Substitutions in a nanobody designed against a response regulator transcription factor from Pseudomonadota

Target sequence: MTCLICVVDDDASFRSAITSLLHSIGYTVAAFGSAEEFLDSGRVADTACLISDVQMSGMNGFELQTRLRENGQQLPIIFVAASPGEKAREQAVRSGALAFLGKPFSEDKLMSLLDQVDRDLRSG

Starting nanobody (VHH), numbered sequentially along the chain: EVKLVESGGGLVQPGGSLRLSCAASGSTLSMYNMGWYRQTPGKQRDLVADIMVTGDTSYGDSVKGRFTISRDNTKNTVYLQMNSLKPEDTAVYYCYGYNIYAQHYWGQGTQVTVSS

Here is the predicted structure of the unmutated complex.
């Protein structure tokens, strides 16, 4: 069984790179250039894990998380940021994000996180 | 159901050290983000330290350089090593954790008292 991983990032190069990586290791991926596109996509309910940039024009990653919770969606979220700071990390922890990674991040870290999400879905 | 039980609190003189432990039962902690809050009477809980599933750690400004959070997944336990303790560190210390779906769990708390 392959999990759907959704990616939200306004950087087209990052979206392409992460989509290629995740496909190569066997995940189904849907990528979106904005939080609004993801929310309107019809894919939210099928998403096993969301990888979202924090710093985006329009709705940012934390606002996206808040919107998902208001709609009753509690899905694992990995936040990524090019310029991570302690305040943003603290906010990610308080909000219950699965992880907060600086770009560029270790491919091994991401794969380990997603493997554990996949295992949790199968066991549950 | 995850249950978190703190231990290692007590009375210590300023400048002393304590090591708090948080043992979990009911689930393994390997996919939990874990941490410690503390609370003094009449105040809100303050974030002391956290350790994410990635191994990354963070500390509150007042404890940086003095406290160290760590985890031992083989013992299903999270630790808070507290060095150079000050009277201002006196509080009830709560272990907390949350899973990949942001379900949060709290321990009952352990008292730390730093007094000359």
């Amino acid at each position: 069984m392959t999990c759907l991983i959704c990616v939200v990032d306004d950087d087209a190069s990052f979206r392409s790179a992460i989509t290629s990586l995740l496909h190569s290791i066997g995940y189904t991926v849907a990528a979106f250039g904005s939080a609004e596109e993801f929310l309107d996509s019809g894919r939210v309910a099928d998403t096993a894990c969301l990888i979202s940039d924090v710093q985006m024009s329009g709705m940012n990653g934390f606002e996206l998380q808040t919107r998902l919770r208001e709609n009753g969606q509690q899905l694992p979220i990995i936040f990524v940021a090019a310029s991570p700071g302690e305040k943003a990390r603290e906010q990610a922890v308080r909000s219950g994000a699965l992880a907060f990674l600086g770009k560029p991040f270790s491919e091994d870290k991401l794969m380990s996180l997603l493997d554990q999400v996949d295992r949790d879905l199968r066991s549950g | 159901e995850v249950k978190l039980v703190e231990s290692g609190g007590g009375l210590v003189q300023p400048g002393g050290s304590l090591r708090l432990s948080c043992a979990a039962s009911g689930s393994t902690l390997s996919m939990y983000n874990m941490g410690w809050y503390r609370q003094t009477p009449g105040k809100q809980r303050d974030l002391v330290a956290d350790i994410m599933v990635t191994g990354d750690t963070s500390y509150g400004d007042s404890v940086k350089g003095r406290f160290t959070i760590s985890r031992d997944n083989t013992k299903n336990t999270v630790y808070l090593q507290m060095n150079s303790l000050k009277p201002e560190d006196t509080a009830v210390y709560y272990c907390y954790g949350y899973n990949i779906y942001a379900q949060h769990y709290w321990g009952q708390g352990t008292q730390v008292t730093v007094s000359s």

All structures and binding effects described here come from computation and have yet to be confirmed by experiment.

1. The substitution Y96E, in the binder's CDR3, reduces predicted binding relative to the starting design. It replaces a large aromatic ring with a negatively charged carboxylate. Neither the starting design nor the variant is placed reliably on the target, so the loss cannot be traced to a contact. The variant is set aside.

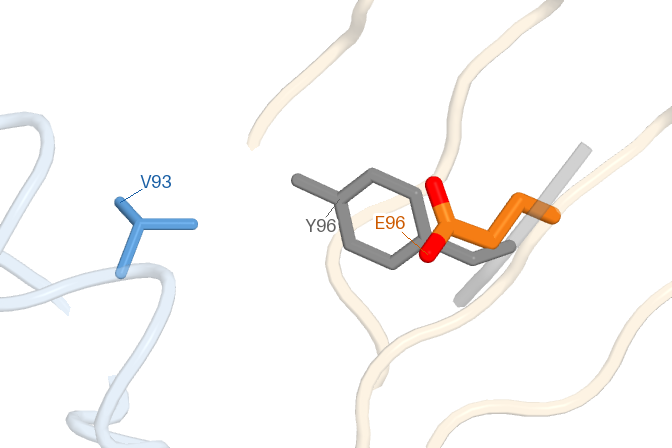
Y96E near target Val93, with the old side chain in gray, the new one in orange and target residues in blue. Dashes in these pictures mark polar contacts in a single prediction; the discussion ignores those that don't recur across predictions.

2. With Y96K and Y98F together in CDR3, predicted binding is reduced. Binder position 96 takes a flexible, positively charged side chain, while position 98 keeps its ring but loses its hydroxyl. The binding mode remains uncertain, and the effects of the two substitutions cannot be separated. Neither is kept.

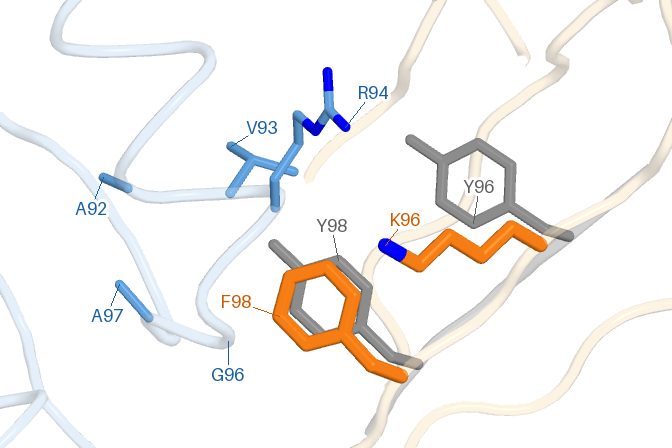
Y96K and Y98F, shown with target Ala92, Val93, Arg94, Gly96 and Ala97.

3. Combining N33I in CDR1 with T57D in CDR2 lowers predicted binding. The first exchanges a hydrogen-bonding amide for a branched hydrocarbon, and the second adds a negative charge. Without a dependable model of the complex, neither can be linked to a particular interaction, and the starting design stays in place.

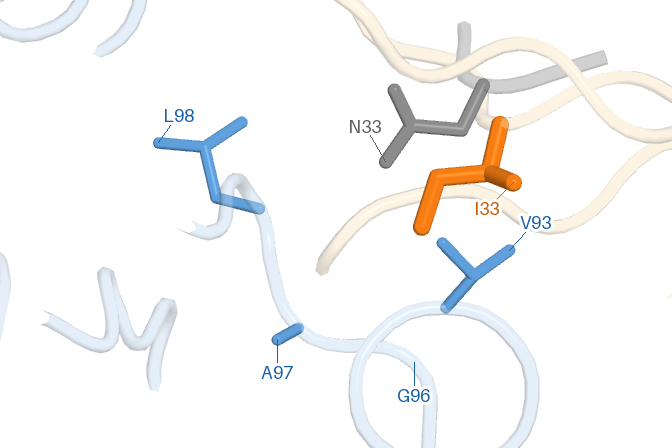
N33I beside target Val93, Gly96, Ala97 and Leu98.

4. Predicted binding is reduced by D56S in CDR2. Serine is small and polar, and lacks the charge of aspartate. Because this substitution is made alone, the serine can be judged less favorable in this background, although the uncertain placement of the binder leaves the reason open. Binder Asp56 is retained.

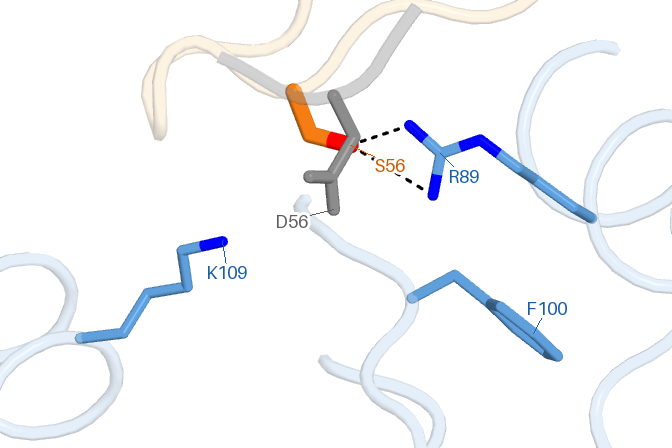
D56S, shown with target Arg89, Phe100 and Lys109.

5. The variant carrying M31L in CDR1 and M52F in CDR2 has reduced predicted binding. Both positions stay hydrophobic, but each gives up a flexible methionine, one for a branched side chain and the other for a rigid ring. No trustworthy contacts are available to explain the result, and the pair is dropped.

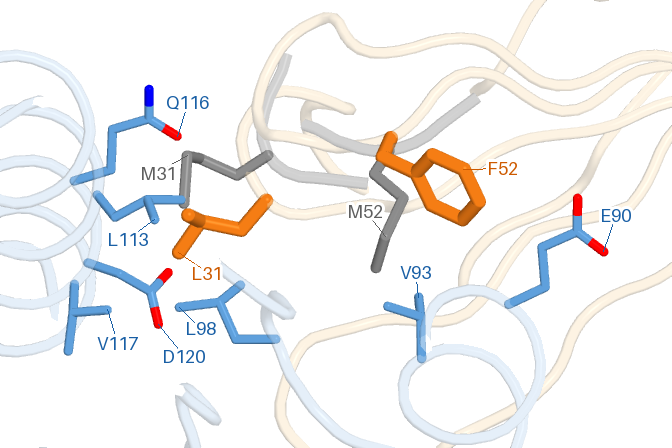
M31L and M52F, with target Glu90, Val93, Leu98, Leu113, Gln116, Val117 and Asp120.

6. Y101F and A102T, adjacent in CDR3, together weaken predicted binding. A hydroxyl is removed from the ring at binder position 101, and a larger, β-branched polar residue enters next to it. The orientation on the target is still unresolved, and neither substitution is carried forward.

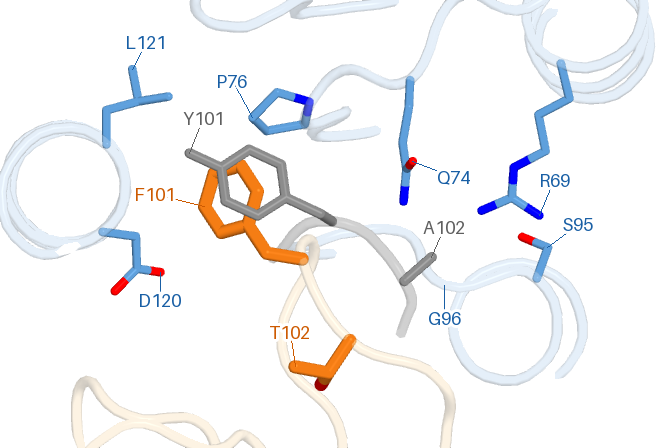
Y101F and A102T, with target residues including Gln74, Pro76, Asp120 and Leu121.

7. M52Q in CDR2 leaves predicted binding essentially unchanged. Whereas the original methionine cannot be placed with confidence, binder Gln52 rests against target Arg89 and hydrogen-bonds to the backbone of target Phe100, which lies in a strand. Glutamine is similar to methionine in length and flexibility, and its amide is a plausible partner for exposed backbone groups. These contacts bring no clear advantage, so the starting sequence remains the best design so far.

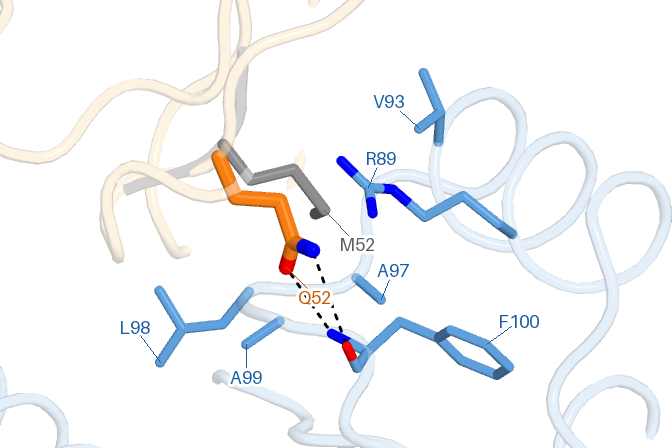
M52Q, shown with target Arg89, Val93 and Ala97 through Phe100.

8. Pairing M52L in CDR2 with I100V in CDR3 reduces predicted binding. Both substitutions are conservative: leucine introduces a branch, and valine is one carbon smaller than isoleucine. Such changes can loosen hydrophobic packing, but the complex is too poorly defined to show whether that happens here. The variant is discarded.

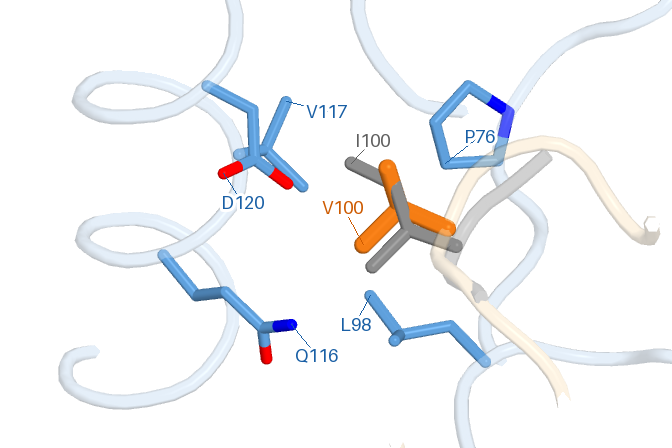
I100V among target Pro76, Leu98, Gln116, Val117 and Asp120.

9. When Y96N and A102R are made in CDR3, predicted binding falls. A small amide replaces the aromatic ring at binder position 96, and a long, positively charged side chain replaces alanine. No reliable binding mode emerges, and neither is adopted. Every variant so far that removes binder Tyr96 has fared worse, though only Y96E tests that position alone.

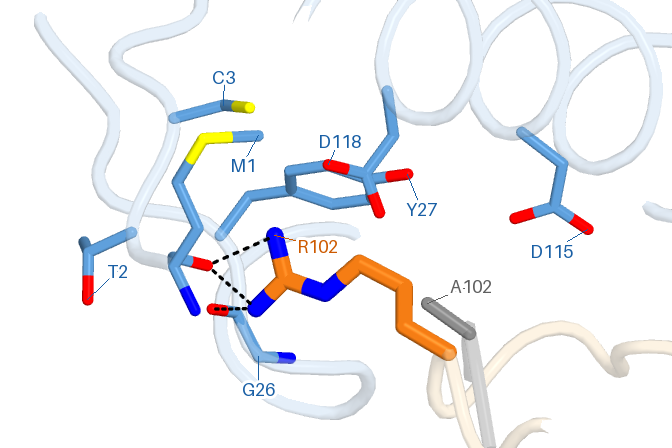
A102R, with the old binder overlaid on the new pose, near target residues including Met1, Tyr27, Asp115 and Asp118.

10. Y101L alone gives reduced predicted binding. This CDR3 position stays hydrophobic but loses both its flat ring and its hydroxyl. The result suggests that leucine cannot stand in for tyrosine here, although no contact can be identified as the cause. Binder Tyr101 is kept.

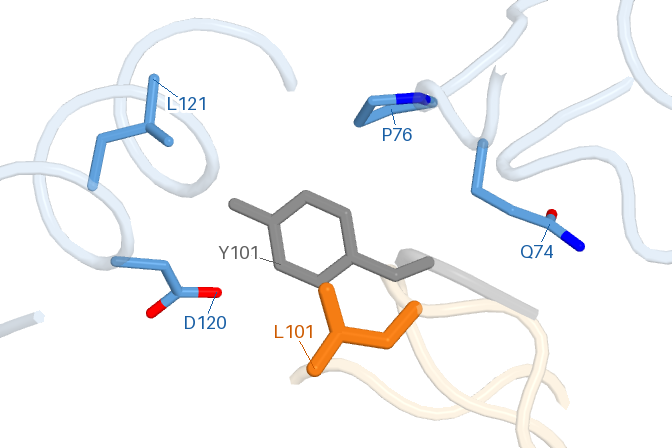
Y101L, shown with target Gln74, Pro76, Asp120 and Leu121.

11. Predicted binding is reduced when Y98F is combined with Y101T. In CDR3, one tyrosine loses its hydroxyl and the other becomes a much smaller polar residue. The placement is again unreliable and the pair is dropped. Phenylalanine, leucine and threonine at binder position 101 have now each appeared in a variant predicted to bind less well.

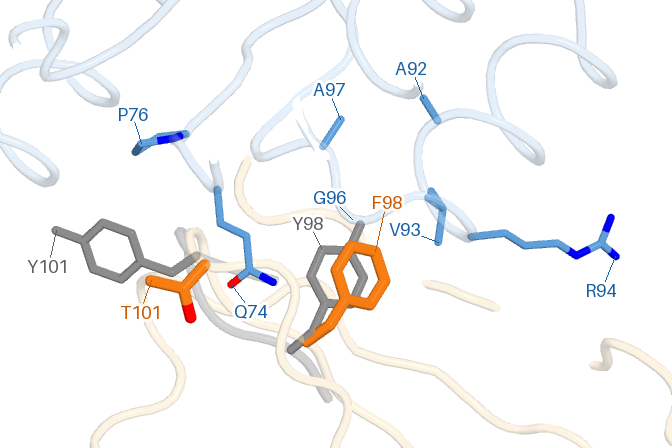
Y98F and Y101T, with target Gln74, Pro76, Ala92, Val93, Arg94, Gly96 and Ala97.

12. The CDR3 substitutions Y98H and A102I jointly reduce predicted binding. Histidine offers a smaller, more polar ring than tyrosine, while isoleucine adds hydrophobic bulk in place of alanine. The model is too uncertain to implicate either, and the starting design is retained.

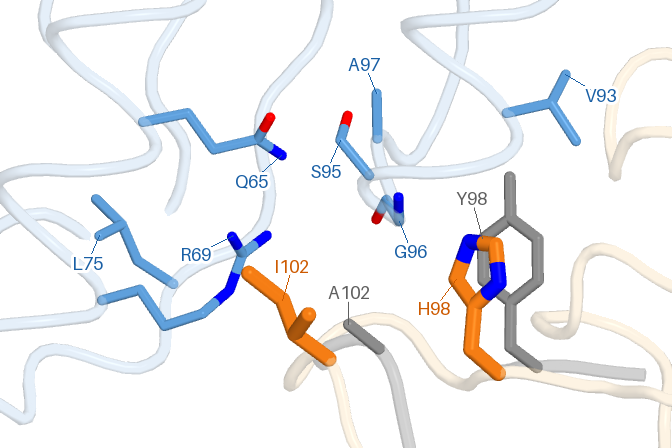
Y98H and A102I, with target residues including Arg69, Leu75, Val93, Gly96 and Ala97.

13. For S58D in CDR2 together with Y98F in CDR3, predicted binding is reduced. The binder gains a negative charge and loses a tyrosine hydroxyl, and its position on the target stays ill-defined. Y98F recurs among the weaker variants, which hints that the hydroxyl is useful, but it has always been accompanied by another substitution. This pair is also set aside.

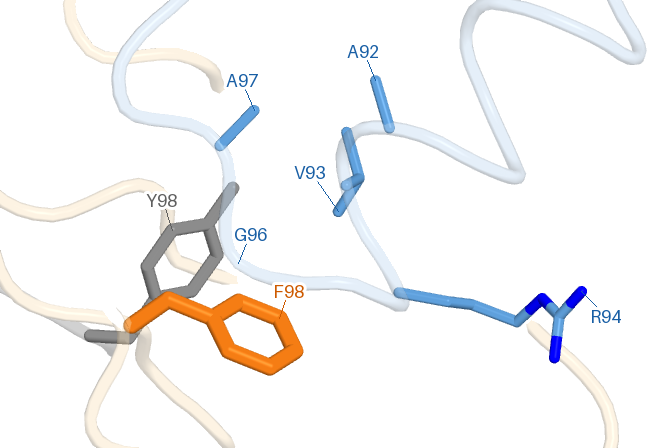
Y98F beside target Ala92, Val93, Arg94, Gly96 and Ala97.

14. H104S in CDR3 improves predicted binding. The complex is now defined well enough for contacts to be read, yet binder Ser104 makes no consistent contact with the target. The gain may therefore be indirect, perhaps through the conformation of the loop, but the contacts do not explain it. This variant becomes the best design so far.

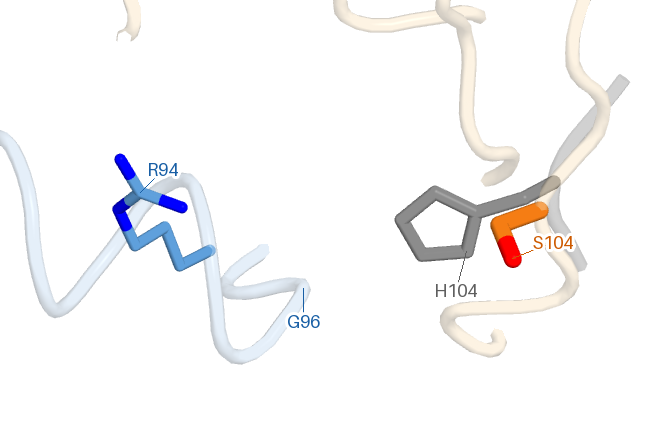
H104S, shown with target Arg94 and Gly96.

15. Adding N33S in CDR1 and D56L in CDR2 to the H104S design improves predicted binding. Binder Asn33 had hydrogen-bonded to the backbone of target Ala97 and Leu98, whereas the shorter Ser33 has no lasting contact. Binder Asp56 had formed a salt bridge with target Lys109 and a hydrogen bond from its own backbone to target Arg89. Leu56 instead lies against target Arg89 and Phe100, where the hydrocarbon stem of the arginine and the aromatic ring plausibly suit a nonpolar side chain. The binder also shifts on the target. Its Leu29 now meets target Asp120, and its Ser30 both touches and hydrogen-bonds to target Gln116. In exchange, binder Met31 leaves target Gln116, binder Leu47 leaves target Glu90, and binder Asp50 loses a salt bridge with target Arg89. The new fit appears to outweigh the lost polar interactions, though neither substitution can be credited alone. Both are carried forward.

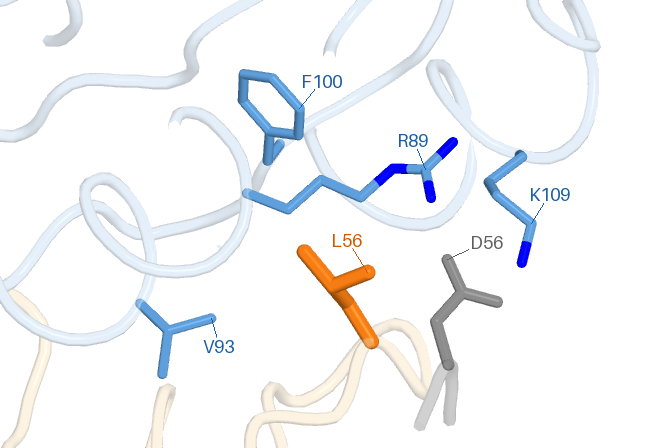
D56L, shown with target Arg89, Val93, Phe100 and Lys109.

16. With V53I in CDR2 and S104H in CDR3, predicted binding is improved over the best design so far. Binder Ile53, like the valine before it, only grazes target Leu98, Leu113 and Gln116. The restored His104 lightly brushes target Arg94, where serine had no stable partner. Elsewhere, binder Tyr32 loses contact with target Gln116, and binder Tyr98 loses a hydrogen bond to the backbone of target Val93. These changes offer no clear account of the gain, but they show that serine at position 104 is dispensable in this background. Both substitutions are kept.

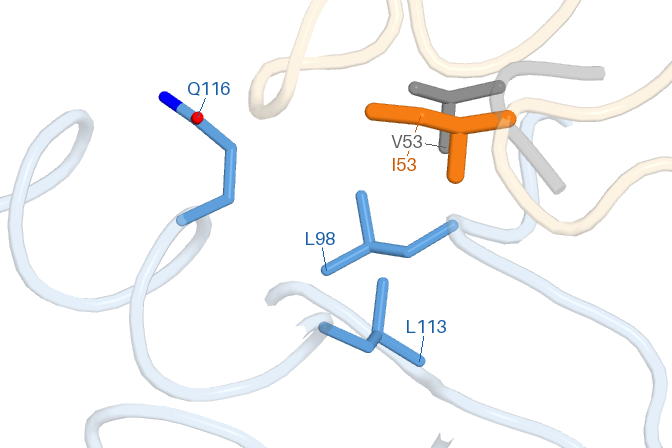
V53I near target Leu98, Leu113 and Gln116.

17. Making M52F and L56D in CDR2 greatly reduces predicted binding. Binder Phe52 keeps the contacts that methionine made with target Val93 and Ala99, and also reaches target Arg89. Binder Asp56 regains the salt bridge with target Lys109 but gives up the leucine's packing against target Arg89 and Phe100. New contacts join binder Met31, Thr54 and Tyr101 to target Gln116, Leu113 and Pro76, respectively. However, binder Leu29 separates from target Asp120, and binder Ser30 loses its hydrogen bond to target Gln116 and its backbone hydrogen bond to target Asp120. A likely reading is that the salt bridge cannot repay the lost packing and the loosened CDR1, although the bulkier Phe52 may share responsibility. The variant is not retained.

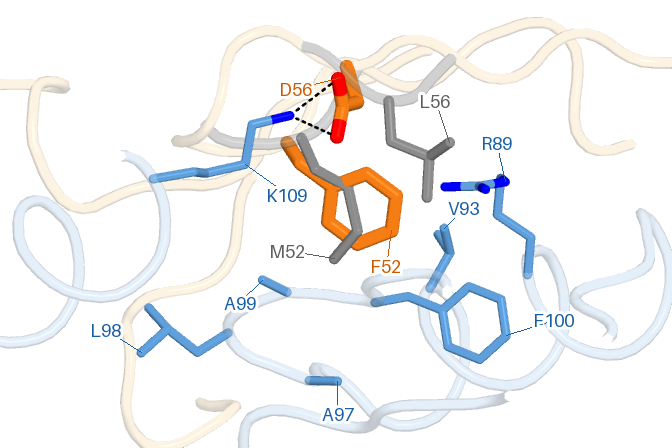
M52F and L56D, with target Arg89, Val93, Ala97 through Phe100, and Lys109.

The best design overall is variant 16, which differs from the start by N33S, V53I and D56L. Its predicted binding is greatly improved over the starting design, and its interface is modelled with moderate confidence.

Final sequence: EVKLVESGGGLVQPGGSLRLSCAASGSTLSMYSMGWYRQTPGKQRDLVADIMITGLTSYGDSVKGRFTISRDNTKNTVYLQMNSLKPEDTAVYYCYGYNIYAQHYWGQGTQVTVSS

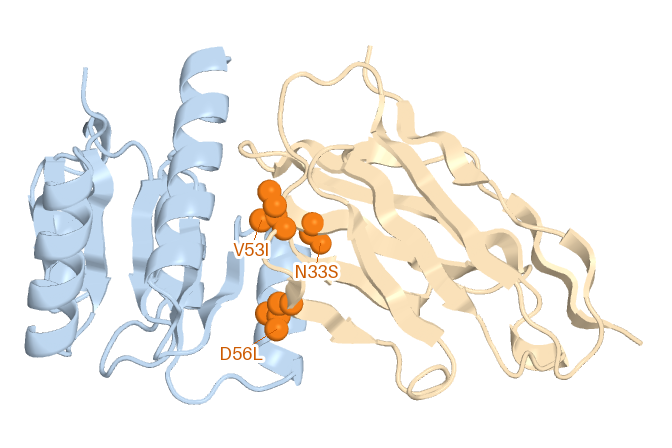
The final complex, with the target in pale blue, the binder in pale orange and the side chains that differ from the start as orange spheres.

The predictions favor a binder that covers two helical patches on the target and the loop and strand between them. On one side, binder Ile100 supplies a branched hydrophobic side chain against target Pro76, Leu98, Val117, Asp120 and Leu121. Binder Tyr32 packs against target Leu98, Leu113, Val117 and Asp120, and hydrogen-bonds to Asp120 and the Val117 backbone. Binder Leu29 also rests on target Asp120, while the small, polar Ser30 hydrogen-bonds to target Gln116 and Asp120.

On the other side, target Val93 is surrounded by binder Asp50, Met52, Tyr96 and Tyr98. The last of these also lies along target Gly96 and Ala97 and hydrogen-bonds to the Ala97 backbone. The models favor tyrosines at binder positions 96 and 98, and a flexible side chain at position 52, where methionine also reaches target Ala99. At binder position 56 they favor a nonpolar residue against target Arg89 and Phe100, while framework Lys64 forms a salt bridge with target Glu86.

The predictions argue against trading the packing of binder Leu56 for a salt bridge to target Lys109, placing phenylalanine at binder position 52, or loosening the hold of CDR1 on target Gln116 and Asp120, although these lessons rest on combined substitutions. More tentatively, since the evidence comes from poorly defined complexes, they also disfavor replacing binder Tyr96, Tyr98 or Tyr101, or enlarging binder Ala102.